Student: The target is the protein component of ribonuclease P from the Patescibacteria group: MLPKENRLRLDKDIKTLFAKGKGVFGVICGIKYRSNHLSVSRFAVVVGIKVSKKAVVRNRLRRQIRAMLRQELEHFRPGYDLMILVRPAAVNQTRDEIQTDLLKNLKKTPVL

The starting antibody Fv is: VH: EVQLQQSGAELVRPGALVKLSCKASGFTLRDSFIHWVKQRPEQGLELIGWIDPKDGETIYDPKFQDKASITADTSSNTAYLQLSSLTSEDTAVYYCARWVDFSLKYWGQGTTLTVSS VL: DIKMTQSPSSMSASLGESVTITCKASRDVFGFLSWYQQKPWKSPKTLIYYADNLEDGVPSRFSGSGSGQDYSLTISSLESDDTATYYCLQLFSELGTFGSGTKLELK

This is the structural model for those sequences.
Amino acid sequence: MLPKENRLRLDKDIKTLFAKGKGVFGVICGIKYRSNHLSVSRFAVVVGIKVSKKAVVRNRLRRQIRAMLRQELEHFRPGYDLMILVRPAAVNQTRDEIQTDLLKNLKKTPVL
Amino acid sequence: EVQLQQSGAELVRPGALVKLSCKASGFTLRDSFIHWVKQRPEQGLELIGWIDPKDGETIYDPKFQDKASITADTSSNTAYLQLSSLTSEDTAVYYCARWVDFSLKYWGQGTTLTVSS
Amino acid sequence: DIKMTQSPSSMSASLGESVTITCKASRDVFGFLSWYQQKPWKSPKTLIYYADNLEDGVPSRFSGSGSGQDYSLTISSLESDDTATYYCLQLFSELGTFGSGTKLELK
């Protein structure tokens, strides 16, 4: 869904983002973010078991959020690692409600 | 065995400067994040700040930003906490701790600092 | 800034009782909360990490729970060795924040 260069995947980079990243607090999701010194911004989407015990629900949420990030890629500034942390409240929200919350909170980061 | 060995107790005068040490063994400091924690007598735990020894990046609680300086020397596997312009409010036990898996899993034994005239 | 409201500040309980200590964060900390036990003149000891994972070597009568802003530590069968002060710590924000602590005494 996201291009390979925009995917935050290495355990080392994810642990660094958790330890050193700044937080943005949303109703449906939270964001951890940090400068990365690369020519692109990279994203990880985290949907934990506490959001839903059903894998199909977690995978649907991941797909939806990755698609939203893909739609906005051309508007993102480069040079940031971001983690999108999905809250349990997301399960009962429409795609539009999730997108509104996500974009509102991304605008609080330097990436937009 | 992972250990954090802190320097011995300090008795210092007001206005002095002190540098406390925290030597790591059983792991490489470069690959860790080291937090410093203050505890005044009969009080709770306060985070002072932390360091990434790999690149020297530090974060401080604003309350300590003009009081504390955290450094690390990866060649000696040691982290340091420097406290300046000491007052009686700085009398406390100071801990170093290693961040692992979203907790402060390993703790030094603490260094008691007493600031007295 | 994330504020941690820990309660109660102190409590007394009898051997064999179950007790619960709570921490409320001013914002969602997404499970990045840990629990510590500190005995007099000792360094803190990790009990629970990532809200509900028991640290190796910690007795199973200790358990953590919660999500979002609300977290709890439960000791389900108090023993004399459990006399200590307990702290929560959130590590979601860049710096992290301790709760104010709960002093547990046995009757």

Every structure and binding effect discussed here is computed, not measured.

Numbering each chain sequentially, what comes of glutamate in place of VL Phe92?

Tutor: Phe92, in CDR-L3, rests against the target's Phe25, Lys32 and Leu85, with a backbone hydrogen bond to Lys32. The replacement is predicted to be harmful, and no reliable bound structure emerges. Despite the nearby lysine, a carboxylate is probably a poor substitute for a ring on this largely nonpolar patch.

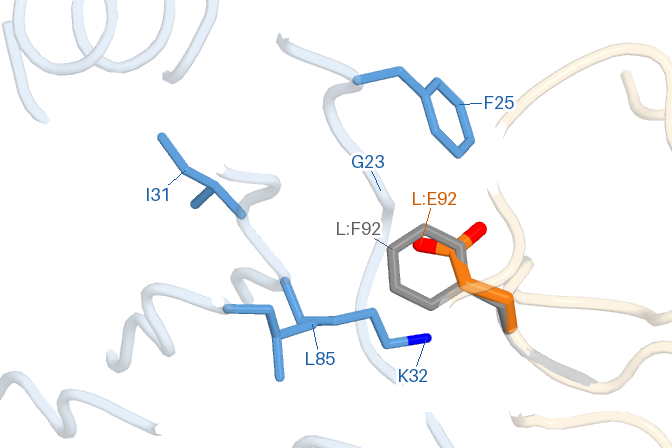
Glutamate in place of VL Phe92, overlaid on the earlier pose near target Phe25, Lys32 and Leu85, with the old side chain gray, the new one orange and target residues blue. Throughout, dashed lines are the polar contacts of just the one model drawn; the text follows the consensus of the predictions, so the two can differ.

Student: And glutamate in place of VL Phe32?

Tutor: That CDR-L1 ring lies against the target's Phe18. The modelled interaction gets weaker, and the binder's placement becomes uncertain. Losing the contact between the rings is a likely cause.

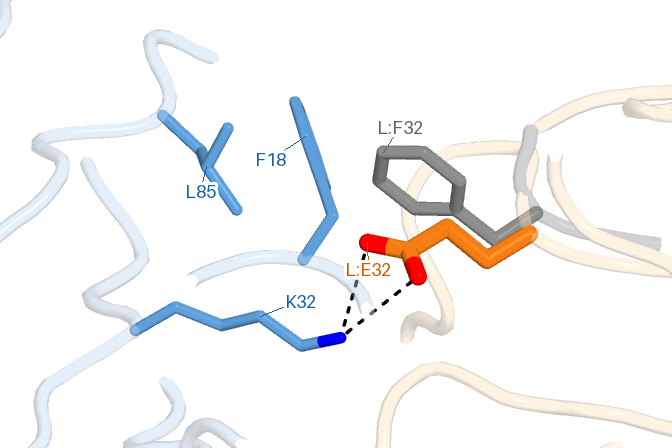
Glutamate in place of VL Phe32, with target Phe18, Lys32 and Leu85.

Student: What about the opposite charge, arginine in place of VL Phe32?

Tutor: This removes the same contact with target Phe18 and is also predicted to be harmful, leaving no dependable pose. Since both charges do poorly, the site seems to prefer a nonpolar side chain.

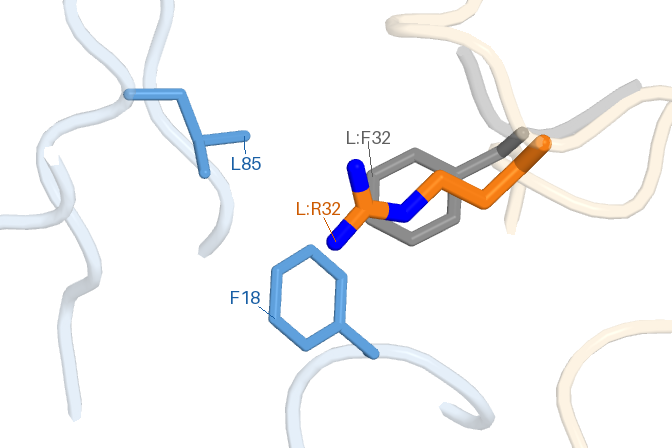
Arginine in place of VL Phe32, with target Phe18 and Leu85.

Student: How does tyrosine in place of VL Phe92 fare?

Tutor: It adds only a hydroxyl to the ring that meets target Phe25, Lys32 and Leu85. The modelled interaction weakens, with no clear docking arrangement. Perhaps the hydroxyl lacks room or a hydrogen-bonding partner.

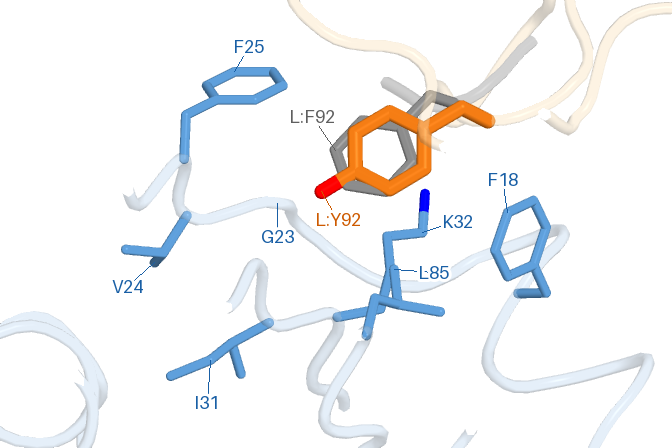
Tyrosine in place of VL Phe92, with target Phe18, Phe25, Lys32 and Leu85.

Student: What happens with tryptophan in place of VL Phe30?

Tutor: Phe30, in CDR-L1, covers the target's Gly30, Leu85 and Arg87. The prediction is that this replacement does harm, and the complex cannot be placed reliably. Glycine lets a ring lie close to the target's strand, and the larger indole may not fit that space.

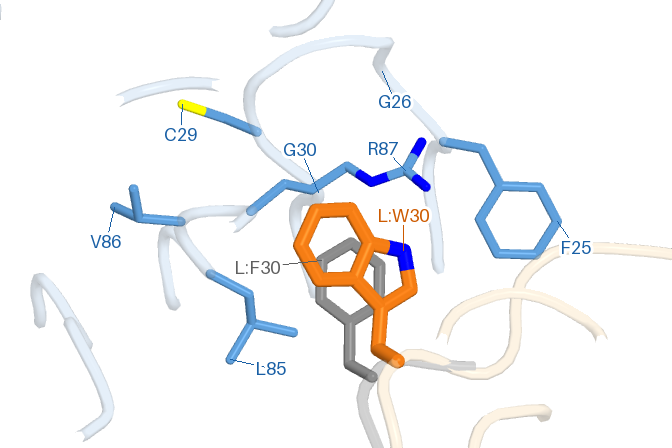
Tryptophan in place of VL Phe30, with target Phe25, Gly30, Leu85 and Arg87.

Student: On the other chain, what about threonine in place of VH Asp52?

Tutor: Asp52, in CDR-H2, sits against the target's Lys20 and forms a salt bridge with it. The modelled interaction gets weaker, and the pose is in doubt. Threonine has no charge, so the loss of that ion pair probably matters.

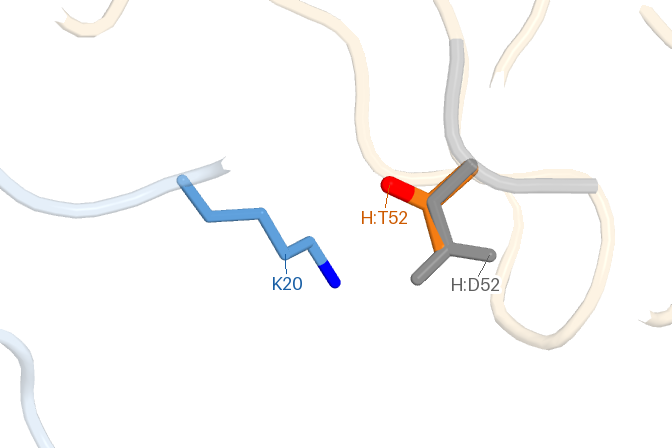
Threonine in place of VH Asp52, overlaid on the earlier pose beside target Lys20.

Student: And phenylalanine in place of VL Arg27?

Tutor: This CDR-L1 arginine leans on the target's Phe25. Its replacement is predicted to be harmful and yields no trustworthy complex. Two phenyl rings could in principle pack well, so the contacts leave this unexplained.

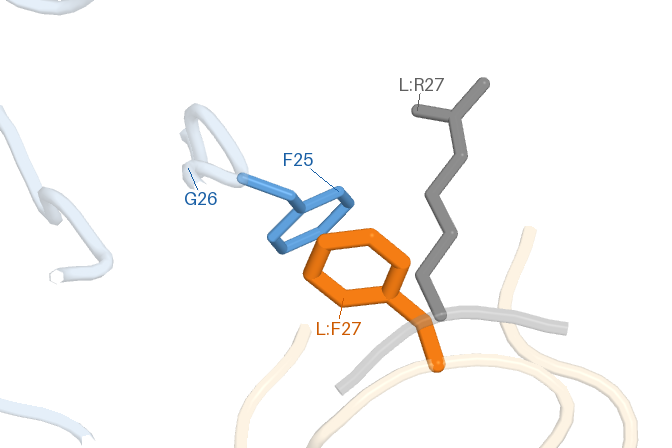
Phenylalanine in place of VL Arg27, with target Phe25 and Gly26.

Student: Suppose a variant has both serine in place of VL Asp28 and lysine in place of VL Ser93?

Tutor: Asp28 lies against the target's Arg87 in a salt bridge, while Ser93 only grazes its Lys32. Together the replacements weaken the modelled interaction, and no definite pose remains. Removing an acid and adding a base may both be unwelcome on this positively charged surface, but their effects cannot be separated.

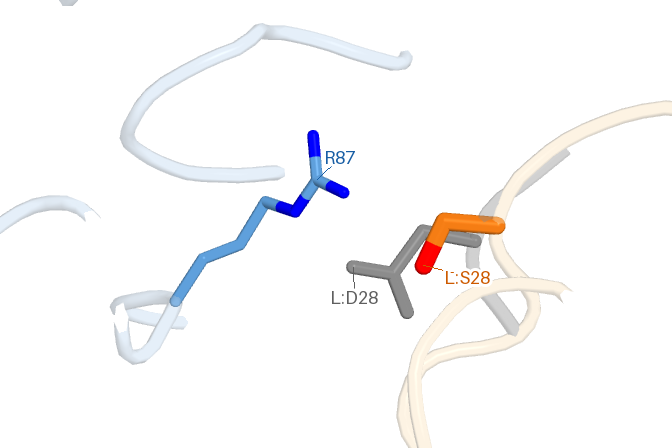
Serine in place of VL Asp28, overlaid on the earlier pose beside target Arg87.

Student: What does glutamine in place of VL Phe92 do?

Tutor: It puts a neutral, polar group where the ring meets target Phe25, Lys32 and Leu85. This is predicted to be harmful, again without a convincing pose. So charge alone is unlikely to explain the glutamate result.

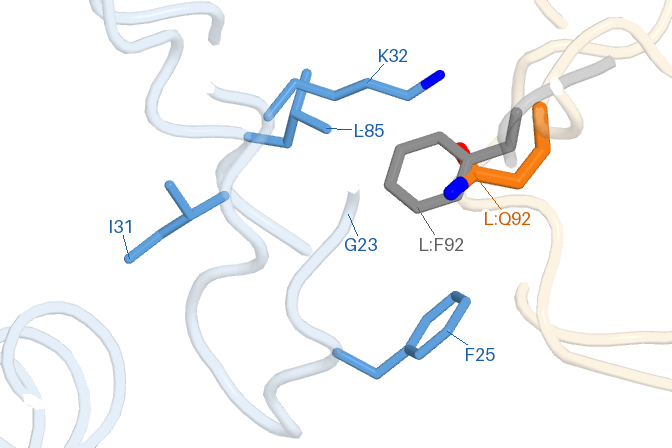
Glutamine in place of VL Phe92, with target Phe25, Lys32 and Leu85.

Student: And alanine in place of VL Phe92?

Tutor: Only a methyl remains to face those same target residues. The modelled interaction is weaker and the docking uncertain. All these substitutes retain the backbone atoms used in hydrogen bonding, which suggests that phenylalanine's shape and nonpolar surface are what count.

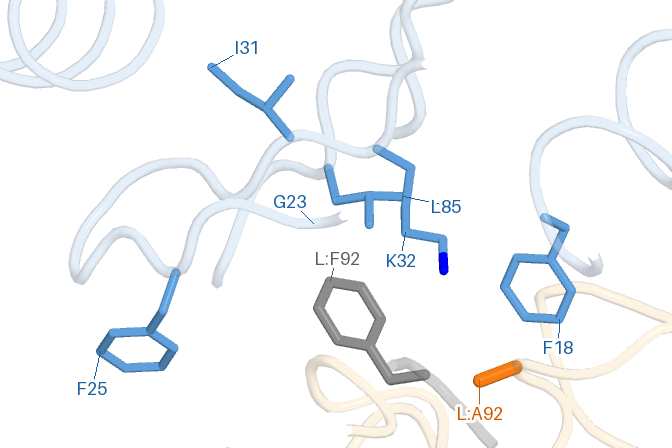
Alanine in place of VL Phe92, with target Phe18, Phe25, Lys32 and Leu85.

Student: How about glutamate in place of VH Asp55, together with leucine in place of VL Phe30?

Tutor: Asp55 makes a salt bridge to target Lys20, and Phe30 covers target Gly30, Leu85 and Arg87. The pair is predicted to be harmful, with no well-defined complex. The longer acid might be misaligned, or leucine might fill the flat ring's space poorly. Either or both could be responsible.

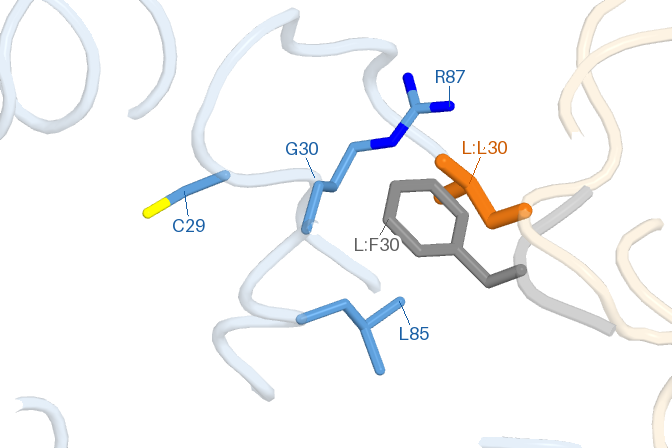
Leucine in place of VL Phe30, with target Gly30, Leu85 and Arg87.

Student: What follows from glutamine in place of VH Phe33?

Tutor: Phe33, in CDR-H1, presses against Ala19 and Lys20 on a target helix. The modelled interaction weakens, and the binder has no clear position. A flexible amide probably covers the alanine's methyl and the lysine's hydrocarbon stem less well than a ring.

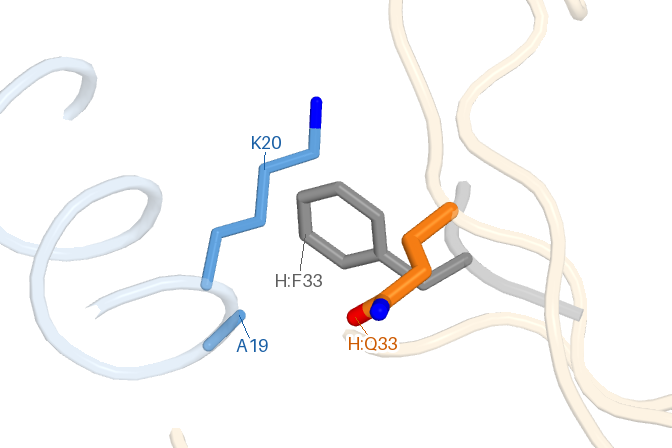
Glutamine in place of VH Phe33, with target Ala19 and Lys20.

Student: And leucine in place of VL Arg27?

Tutor: This changes the contact with target Phe25 and is predicted to be harmful, with the pose unresolved. As both nonpolar substitutes do worse, arginine's reach or charge may matter, perhaps through a cation–π attraction. The incumbent is still the starting design.

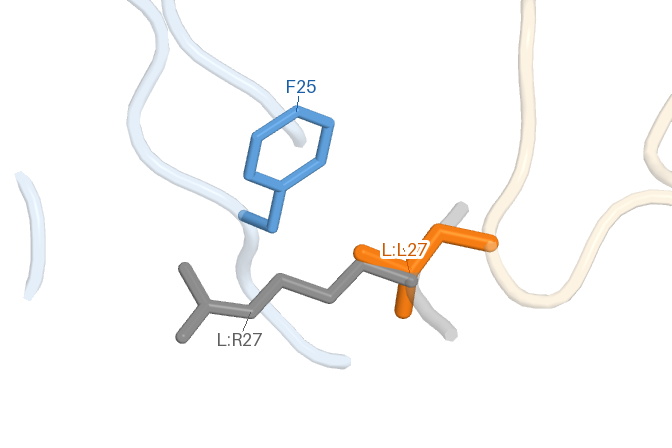
Leucine in place of VL Arg27, with target Phe25.

Student: What about tyrosine in place of VH Glu57, along with tyrosine in place of VH Phe102?

Tutor: Glu57, in CDR-H2, lies against target Lys20 and forms salt bridges with it and with target Arg34. Phe102, in CDR-H3, touches target Phe18. The modelled interaction gets much stronger, and this variant becomes the incumbent.

Tyr57 gives up the salt bridges but still rests on Lys20, while Tyr102 keeps Phe18 and also reaches target Lys15. Elsewhere, VH Trp99 gains contact with Lys15, VL Phe30 with target Phe25, and VL Phe92 with Phe18. VH Phe33 loses Lys20, and VL Ile2 loses Phe25. Tyrosine rings suit lysine stems, and the interface may settle into a better fit, but neither replacement can be credited alone.

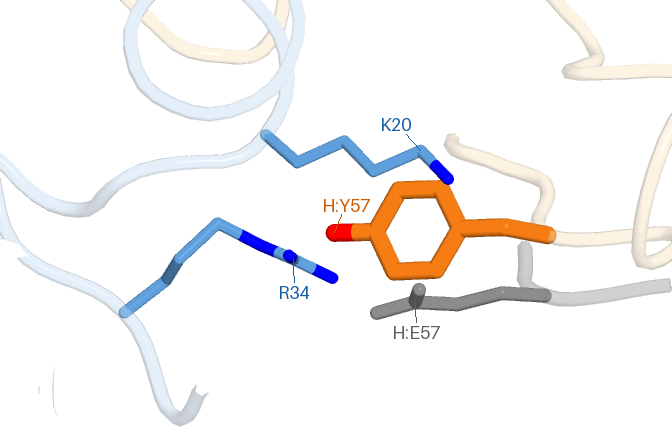
Tyrosine in place of VH Glu57, with target Lys20 and Arg34.

Student: On that incumbent, what does glutamine in place of VL Glu94 do?

Tutor: In this design Glu94, in CDR-L3, touches the target's Lys20. The replacement is predicted to be helpful and is carried forward with both tyrosines. Gln94 lies against target Lys20 and Gly21 and forms a hydrogen bond to the Lys20 backbone. An amide can donate to a backbone carbonyl, whereas a carboxylate cannot, which plausibly explains the gain.

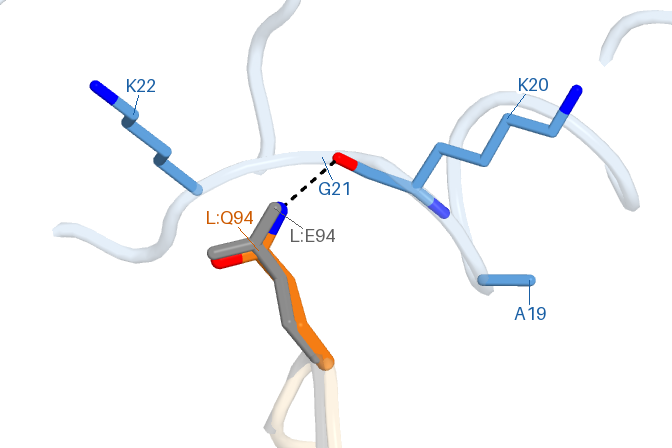
Glutamine in place of VL Glu94, with target Ala19, Lys20, Gly21 and Lys22.

Student: And lysine in place of VL Tyr50?

Tutor: Tyr50, in CDR-L2, just brushes the target's own Lys50. The modelled interaction gets stronger, so this replacement joins the incumbent. The new lysine has no persistent contact with the target, and the contacts do not explain the improvement.

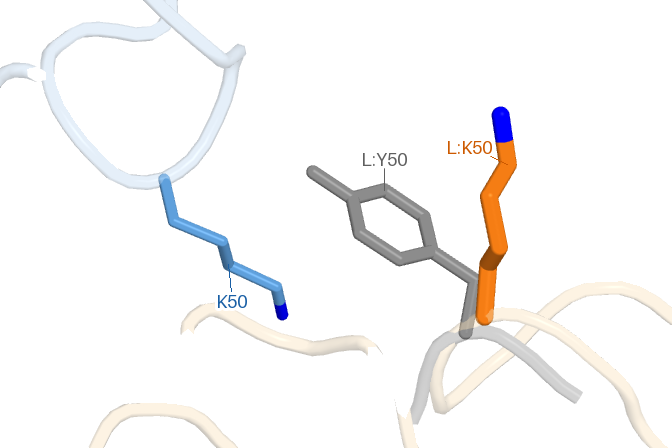
Lysine in place of VL Tyr50, with target Lys50.

Student: Which design is best overall?

Tutor: The one with VH Tyr57 and Tyr102 and VL Gln94 and Lys50. It has a confidently modelled interface and is predicted to be far better than the start: VH: EVQLQQSGAELVRPGALVKLSCKASGFTLRDSFIHWVKQRPEQGLELIGWIDPKDGYTIYDPKFQDKASITADTSSNTAYLQLSSLTSEDTAVYYCARWVDYSLKYWGQGTTLTVSS VL: DIKMTQSPSSMSASLGESVTITCKASRDVFGFLSWYQQKPWKSPKTLIYKADNLEDGVPSRFSGSGSGQDYSLTISSLESDDTATYYCLQLFSQLGTFGSGTKLELK

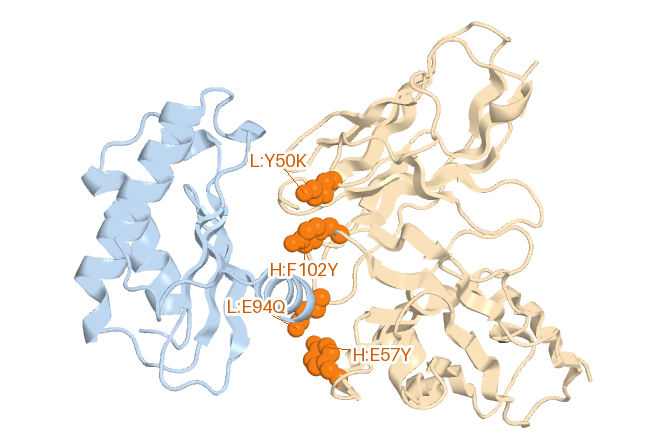
The whole final complex, with the target pale blue, the binder pale orange and side chains that differ from the start as orange spheres.

Student: So what does this target want from a binder?

Tutor: The predictions favor aromatic rings over its nonpolar surface, with acids meeting the surrounding positive charges. Phenylalanines at VL 30, 32 and 92 together cover target Phe18, Phe25, Gly30 and Leu85, and VL Arg27 adds to the contact with Phe25. Along the target helix from Lys15 to Lys20, the favored design sets VH Phe33, Trp50, Tyr57, Trp99 and Tyr102, while a neutral amide at VL 94 engages the backbone.

Among the acids, VH Asp52 and Asp55 pair with target Lys20, VH Asp101 with Lys15, VL Asp28 with Arg87, and VL Asp52 with Lys50. Only VH Asp52 is tested alone; the case for the others rests mainly on modelled contacts.

The predictions argue against charge at VL 32, polar or smaller side chains at VL 92 (even tyrosine), tryptophan at VL 30, nonpolar substitutes at VL 27, glutamine at VH 33 and threonine at VH 52. Nor do they favor an acid beside every lysine: the best design does without the glutamates at VH 57 and VL 94.